Reshaping a nanobody interface on a MobA-like NTP transferase domain

The target was a MobA-like NTP transferase domain-containing protein from bacteria, and the binder was a nanobody, a single antibody domain of 122 residues. Every structure and every binding outcome described here was computed, and none was measured, so whether any of these designs truly binds is unknown. Residues are numbered straight along each chain, not by an antibody scheme.

Target sequence: MQRITGILLAAGSGTRFGGNKLLASLDNGVAVGVKSVRQLRSVLEEVVVVIRPADADLQRLLAGESVILVPCPRAHEGMGASLACGIAAAHAADAWLIALADMPYISTPTLQQLAGALQAGRELVAPVYSGQRGHPVGFSSDYRTELLALPKTGGARSVLTRYENRITLVATNDPGILHDIDEQSDLPSPATS
Starting nanobody: QVQLAESGGGLVQAGGSLRLSCAASGRGADFNWMGWFRQAPGKERDFVAGIEVRFNFTYYADSVKGRFTITRDNYKNTLYLQMDSLKPEDTAVYYCKGHYYVRGELTTSDVWGQGTLVTVSS

The two are predicted to dock like this:
Amino acid sequence: MQRITGILLAAGSGTRFGGNKLLASLDNGVAVGVKSVRQLRSVLEEVVVVIRPADADLQRLLAGESVILVPCPRAHEGMGASLACGIAAAHAADAWLIALADMPYISTPTLQQLAGALQAGRELVAPVYSGQRGHPVGFSSDYRTELLALPKTGGARSVLTRYENRITLVATNDPGILHDIDEQSDLPSPATS
Amino acid sequence: QVQLAESGGGLVQAGGSLRLSCAASGRGADFNWMGWFRQAPGKERDFVAGIEVRFNFTYYADSVKGRFTITRDNYKNTLYLQMDSLKPEDTAVYYCKGHYYVRGELTTSDVWGQGTLVTVSS
Repeated sequence: MQRITGILLAAGSGTRFGGNKLLASLDNGVAVGVKSVRQLRSVLEEVVVVIRPADADLQRLLAGESVILVPCPRAHEGMGASLACGIAAAHAADAWLIALADMPYISTPTLQQLAGALQAGRELVAPVYSGQRGHPVGFSSDYRTELLALPKTGGARSVLTRYENRITLVATNDPGILHDIDEQSDLPSPATS
Repeated sequence: QVQLAESGGGLVQAGGSLRLSCAASGRGADFNWMGWFRQAPGKERDFVAGIEVRFNFTYYADSVKGRFTITRDNYKNTLYLQMDSLKPEDTAVYYCKGHYYVRGELTTSDVWGQGTLVTVSS
């Protein structure tokens, strides 16, 4: 069986939210960042969480959540740098499922479909809801060099665009693949998962 | 099928030490994370210490850093918590947790022990 590692990008600033949105509670009292971790952890053997260096609040929040915390000194350079940190930490994986920590509404069946496609040998996978491609996205280790080089070329979207004809699209009825927490008004969670 | 059993709890005076053990039994489970949680009367179950099994990364709650040490014996399939410099506020029921992955089914599961009482007198 291929080893699939989840990479959860959690080093963003949340400028429009007025604070660290990953610490904010959803309507069931669970923090956004905790919910996002638990989604991946319910399906994947290993989850790496990429955080800003010295993010004490997020480290305390996630300490008991069965993950590997990776401080990324270059996180200020952008999402591509954060992703490269995560790929480097998960270098032994056969494939990666790359998720955003501010998207806590992705369903377990969606994650299982994506991980299952990677285990079946698909190189590049992404979910689709109502004709729109969403998150998380999966990459086989064949893409390691390009993902490690991202700090110069932008985020994972640039790789998806370059290889669009190789993407295995996973149809889903899960609107959570498109739903991030960006403002205070995005709380409490909609009934979508 | 998979079970966890804690032992080593008891009454100890402040400043003393205890060592908790958590024995895993049953076949077919590969724990990838194990840890200790505690619940004082009337409070939520709180994280104490954890170990990520593959790379041996350890994590501790701030309240126990420097006083508690988590270790694991792969041969005996047993998790330990060495608790030194105990304080009355450490009084709680201590629970062992194992988190394991069922490869091929794309699912994980949590297993909890029944708990062992630690009482720290002043």

In its modelled pose, the starting design touched the target with all three of its variable loops and part of its framework. In the first loop, N32 hydrogen-bonded to target R41 and to the backbone of target E45, while W33 lay against target S66. The second loop reached target I68 through E52, F55 and F57, and its R54 formed a salt bridge with target E46. E52, however, was also close to E46, a residue of the same charge. Y59 used its side chain to hydrogen-bond to the backbone of target V67 and also rested on target L69. In the third loop, H99 sat on target R41 and S66, Y101 covered target L44 and E45, and R103 paired with target E45. L106 lay on target Q112 and A115, and its backbone hydrogen-bonded to Q112. T108 was bound to target R41 and S42 by both its side chain and its backbone. From the framework, F47 met target A63 and G64, and D62 formed a salt bridge with target R60.

The first design carried the mutation W33H. As far as binding the target goes, it was predicted to be strongly detrimental, and the starting design remained the parent. W33 had rested on target S66, but the model of the mutant gave no placement reliable enough to show what H33 did instead. Histidine is smaller and more polar than tryptophan, so a likely reason is the loss of broad nonpolar surface in the first loop.

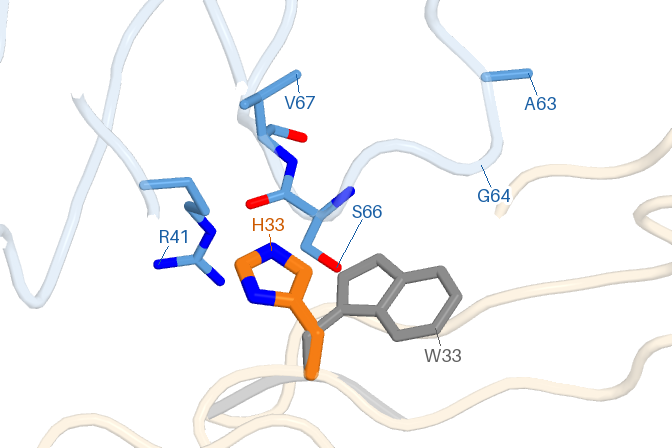
W33H, with the old side chain in gray, the new one in orange and target residues, including G64 and S66, in blue. These views use one predicted model apiece and draw its polar contacts as dashes; some don't hold up in repeat predictions, and the text doesn't count them.

The next design combined L106Y/T108G in the third loop. Looking at this pair, the computed binding verdict was highly unfavorable, and the parent was unchanged. L106 had covered target Q112 and A115, and T108 had held the backbone of target R41 and S42. No trustworthy pose emerged for the mutant. Glycine has no side chain with which to replace threonine's hydrogen bonds, which may have contributed, but the pair does not show which mutation did the harm.

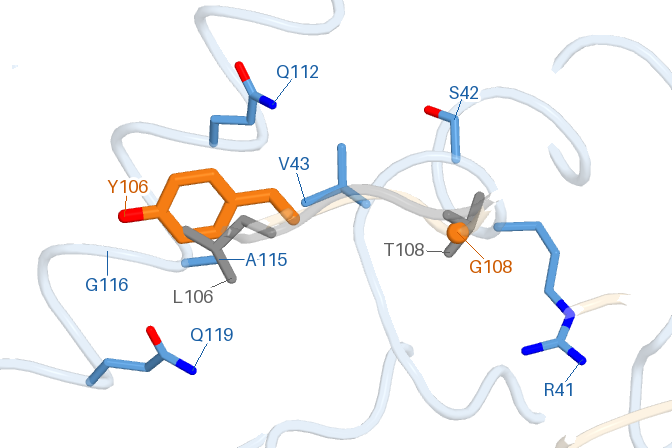
L106Y/T108G, shown with target residues R41, S42, Q112 and A115.

The third design made a small change in the second loop, V53I. It seemed to help binding, by a plain margin in the predictions, and it became the new parent. The contacts do not explain why: neither V53 nor I53 made a steady contact with the target. Isoleucine is only slightly larger than valine and just as nonpolar, so any benefit may be indirect.

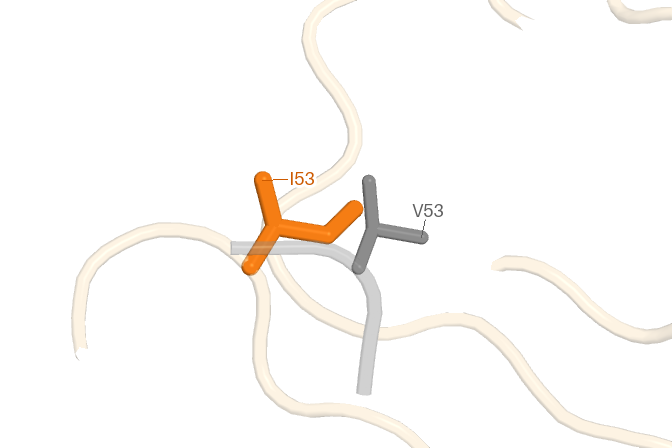
V53I, a position with no target residue close enough to be drawn.

With I53 in place, the following design joined W33K/T108W. The predicted change in binding was a large decrease, and the parent stayed as it was. W33 had lain on target S66, and T108 had hydrogen-bonded to target R41 and S42. The modelled pose was too uncertain to reveal any replacement contacts. Lysine gives up the aromatic surface of W33, and tryptophan is far bulkier than threonine; either could be at fault.

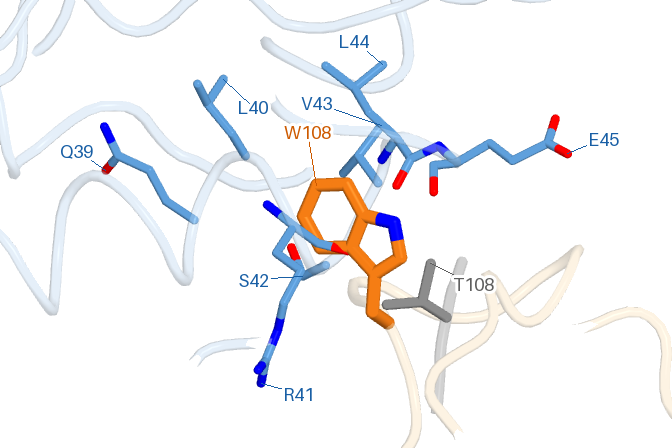
T108W, shown with target residues including R41, S42 and L44.

The next design paired F57W/T108H. All told, this variant was predicted to bind the target much more weakly, and it was not carried forward. In the parent, F57 lay against target I68, while T108 kept its hydrogen bonds to target R41 and S42. Neither new side chain could be placed with confidence. Histidine is larger than threonine and may have disturbed a closely held spot, although the tryptophan at position 57 could equally be responsible.

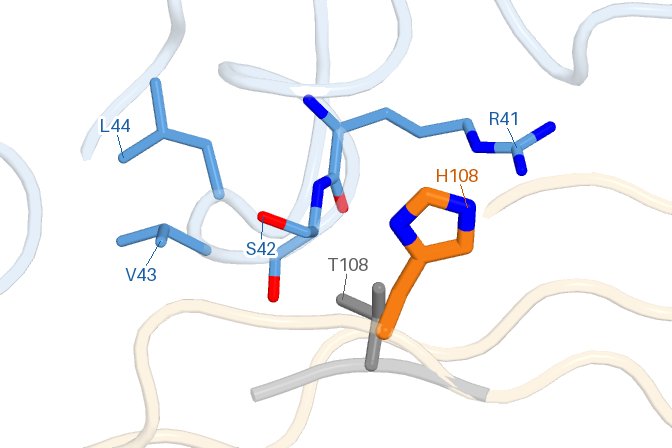
T108H, shown with target residues R41, S42, V43 and L44.

W33H was then tried again, this time in the parent containing I53. By prediction, the mutation rendered the binder far less potent at binding the target, so the parent stood. W33 again lost its place against target S66, and again no dependable pose showed where H33 went. The change in the second loop had not made the smaller, more polar ring any more acceptable.

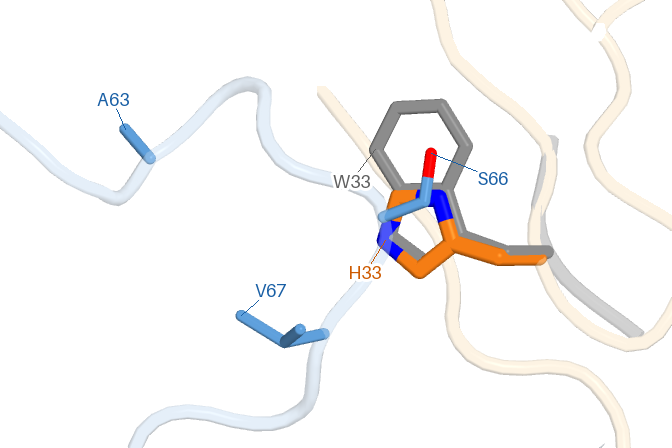
W33H in the parent carrying I53, shown with target residues A63, S66 and V67.

The next design changed two positions in the second loop, E52H/Y59N. As far as binding the target goes, the pair was predicted to be plainly beneficial, and it became the parent. E52 had touched target I68 while sitting near the like-charged E46; H52 lay against both residues. Y59, which made only loose contact with target A63 and V67 in this parent, gave way to N59, whose side chain hydrogen-bonded to the backbone of A63. F57 lost its contact with target I68. Removing a negative charge from beside E46 is a plausible source of the gain, but the two mutations were not separated.

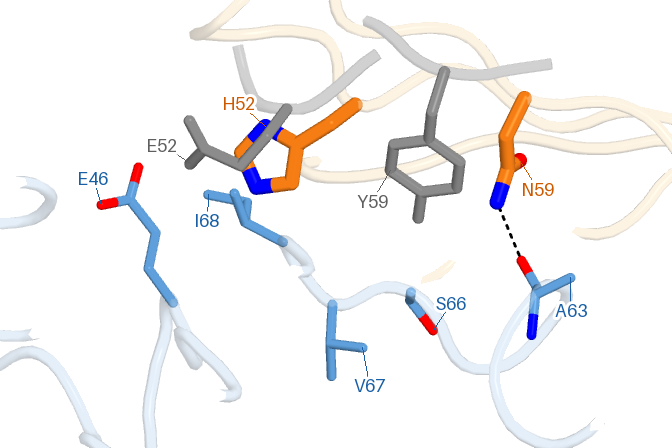
E52H/Y59N, shown with target residues E46, A63, V67 and I68.

From this parent, N59Y/H99F restored the tyrosine at position 59 and altered the third loop. Looking at the pair, the predicted binding verdict was strongly unfavorable, and the parent kept N59 and H99. N59 had hydrogen-bonded to the backbone of target A63, and H99 had rested on target R41 and S66. The new arrangement could not be modelled with confidence. Phenylalanine keeps an aromatic ring but lacks histidine's polar nitrogens, which may matter beside R41, though the pair alone cannot assign the blame.

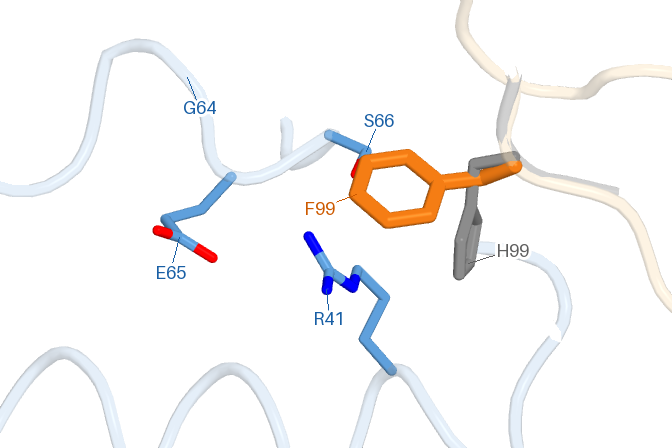
H99F, shown with target residues R41, G64, E65 and S66.

The next design again restored tyrosine at position 59, now alongside a change at position 57: F57I/N59Y. The pair seemed to help binding, with a plain predicted gain, and it was carried forward. F57 had made no steady contact in this parent, and I57 only grazed target I68. Y59 changed more, hydrogen-bonding through its side chain to the backbone of target L69 and lying against that residue. Tyrosine can offer both a polar group and an aromatic surface, which fits these contacts, but the gain belongs to the pair.

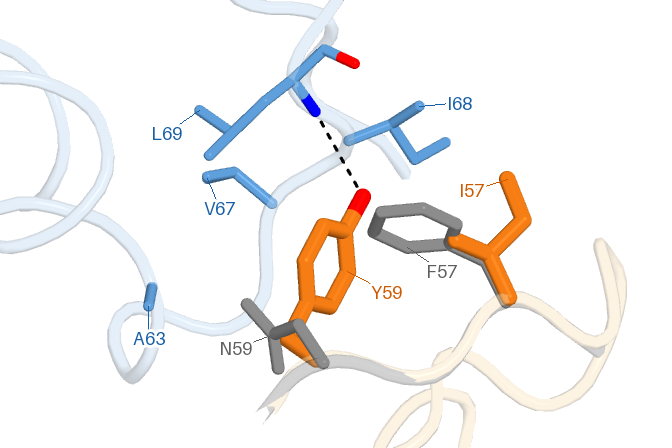
F57I/N59Y, shown with target residues A63, V67, I68 and L69.

The parent now carried H52, I53, I57 and Y59. Onto it came Y101F/T108G. The predicted change in binding was a plain decrease, and the parent was kept. F101 still covered target L44 and E45 and also reached V43. G108 kept the backbone-to-backbone hydrogen bond with target S42 but lost the side-chain hydrogen bonds to the backbone of R41 and S42. H99 gained a hydrogen bond to the backbone of R41. The missing threonine side chain is the likeliest cause, though this design alone could not rule out Y101F.

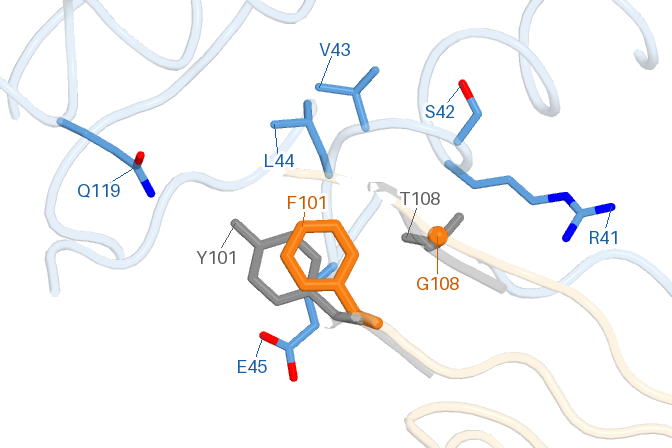
Y101F/T108G, shown with target residues R41, S42, L44 and E45.

H99F followed as a single mutation. All told, this variant was predicted to bind the target much more weakly, and the parent was retained. F99 still touched target S66 but no longer R41. The modelled pose also shifted, with N32 losing its hydrogen bond to the backbone of target E45 and Y59 its contact with L69. The nonpolar ring was evidently a poor substitute for histidine here, perhaps because it lacks the polarity suited to the neighborhood of R41.

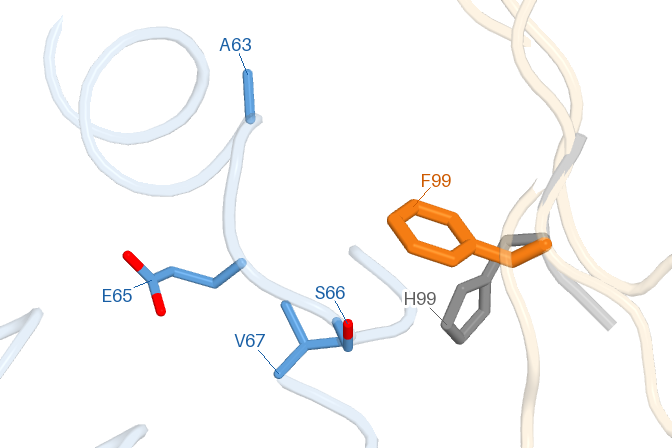
H99F, with the old binder laid onto the new pose, shown with target residues A63, E65, S66 and V67.

Y101F was next tested alone. It was predicted to render the binder neither more nor less potent at binding the target, and the parent kept Y101. F101 covered target L44 and E45 just as the tyrosine had, and L106 additionally touched Q119. The two side chains differ only by a hydroxyl group, so the aromatic ring probably does most of the work here. This result also makes T108G the more likely source of the earlier loss with Y101F.

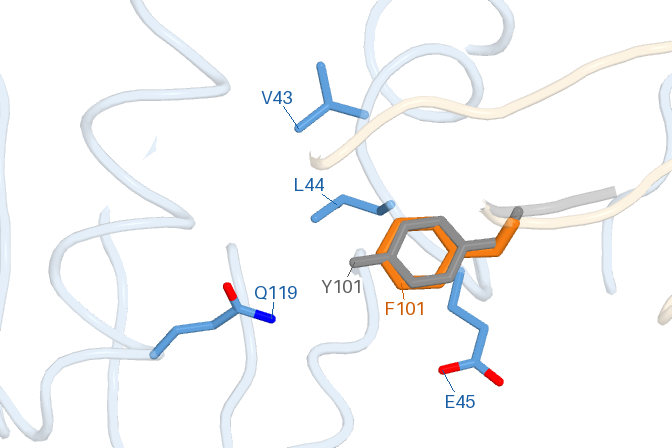
Y101F, shown with target residues V43, L44, E45 and Q119.

The next design paired Y101E/L106M. As far as binding the target goes, it was predicted to be strongly detrimental, and it was set aside. Y101 had lain on target L44 and E45, and L106 on Q112 and A115. The contacts of the mutant could not be read reliably. Glutamate replaces an aromatic ring with a negative charge near the negatively charged E45, a plausible problem, but the part played by L106M is unresolved.

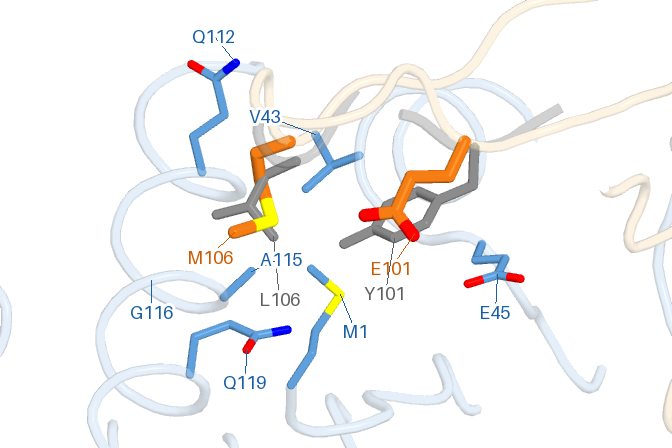
Y101E/L106M, shown with target residues E45, Q112, A115 and Q119.

Y59I/L106F came next. Looking at the pair, the computed binding verdict was very unfavorable, and the parent held. Y59 had hydrogen-bonded to the backbone of target L69 and rested on that residue, while L106 had covered Q112 and A115. The model did not settle on a credible pose. Isoleucine cannot make the side-chain hydrogen bond that tyrosine made, which may be part of the reason; the effect of the larger ring at position 106 cannot be separated from it.

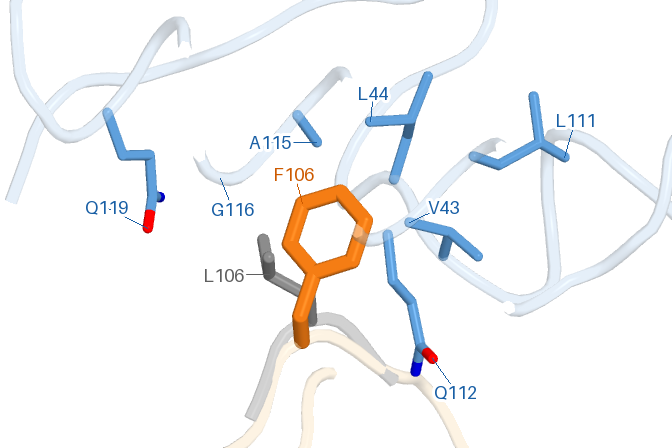
L106F, shown with target residues V43, Q112, A115 and Q119.

W33H then appeared once more, now in the parent with the remodelled second loop. It seemed to hurt binding badly, according to the predictions, and W33 stayed. The tryptophan now touched target G64 as well as S66, and once more no firm position could be assigned to H33. The same mutation had failed to gain ground in three different parents, which suggests that the need for a large aromatic side chain does not depend on the second loop.

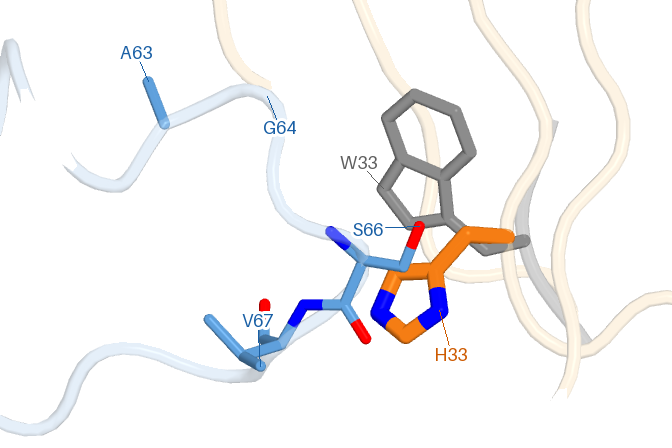
W33H in the parent carrying H52, I53 and I57, shown with target residues A63, G64, S66 and V67.

The following design combined W33H/H99F. The predicted change in binding was a large decrease, and the parent was unchanged. W33 had covered target G64 and S66, and H99 had lain on R41 and S66, so both mutations altered the surface around S66. The resulting pose was not dependable. Each mutation had ranked far below this same parent on its own, and the pair gave no sign that one could compensate for the other.

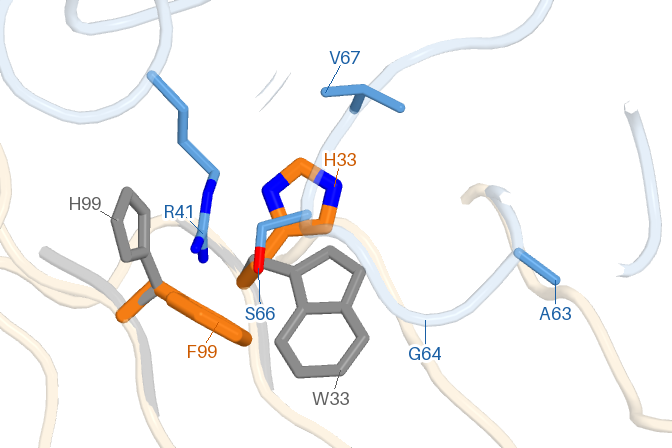
W33H/H99F, shown with target residues R41, G64 and S66.

Finally, H52R was tested alone. All told, this variant was predicted to bind the target much more weakly, and H52 was kept. H52 had lain against target E46 and I68, but the position of R52 remained unclear. An arginine might have been expected to attract E46, so opposite charge alone was not enough. Its longer, more flexible side chain may simply suit this spot less well than histidine's compact ring.

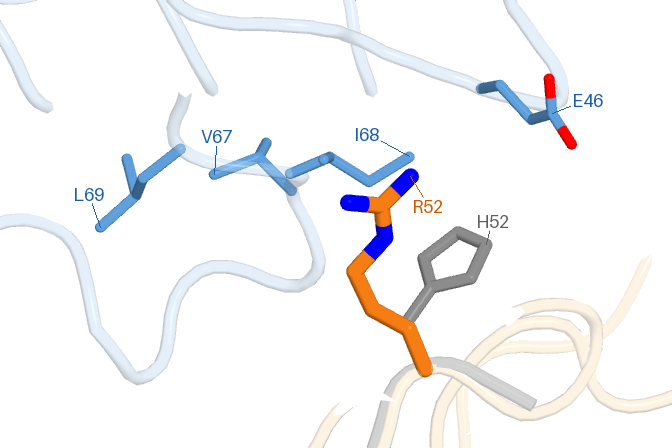
H52R, shown with target residues E46, V67, I68 and L69.

The best design overall was therefore the parent formed by F57I/N59Y. It differed from the starting nanobody by E52H, V53I and F57I, with Y59 back in its original form, and it was predicted to bind far better than the start. Confidence in its modelled interface was moderate.

Best design: QVQLAESGGGLVQAGGSLRLSCAASGRGADFNWMGWFRQAPGKERDFVAGIHIRFNITYYADSVKGRFTITRDNYKNTLYLQMDSLKPEDTAVYYCKGHYYVRGELTTSDVWGQGTLVTVSS

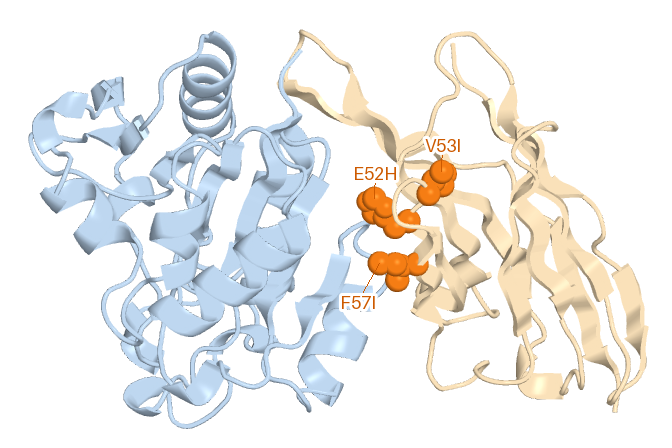
The whole complex, with the target in pale blue, the nanobody in pale orange and the side chains that differ from the start as orange spheres.

What this target wants from a binder, as far as the predictions go, is a broad set of matched contacts. They favor a large aromatic side chain at position 33, against target G64 and S66: histidine ranked far lower each time, and lysine did so in a pair. They favor histidine at position 99, beside target R41 and S66, where phenylalanine alone was costly. Position 101 needs an aromatic ring over target L44 and E45, with or without the hydroxyl; glutamate fared badly there, though only alongside L106M.

At position 108, the predictions favor threonine, whose side chain and backbone both hold target R41 and S42. Glycine, tryptophan and histidine all ranked lower, but always with a second mutation present. Leucine at position 106 is the safest choice against target Q112 and A115, with the same reservation about tyrosine, methionine and phenylalanine.

In the second loop, a compact histidine at position 52 suits target E46 and I68 better than arginine, and probably better than glutamate, whose charge matches that of E46. Tyrosine at position 59 can both hydrogen-bond to the backbone of target L69 and cover its side chain; asparagine was workable in an earlier parent, while isoleucine appeared only in a losing pair. Isoleucine is favored at position 53 for reasons the contacts do not reveal, and it is acceptable at position 57, where its own contribution was never isolated. The salt bridges from R54 to target E46 and from D62 to target R60 are worth keeping on chemical grounds, although neither was tested. Above all, the predictions advise against shrinking the aromatic surface at position 33, removing the polarity at position 99, or placing a negative charge near target E45 or E46.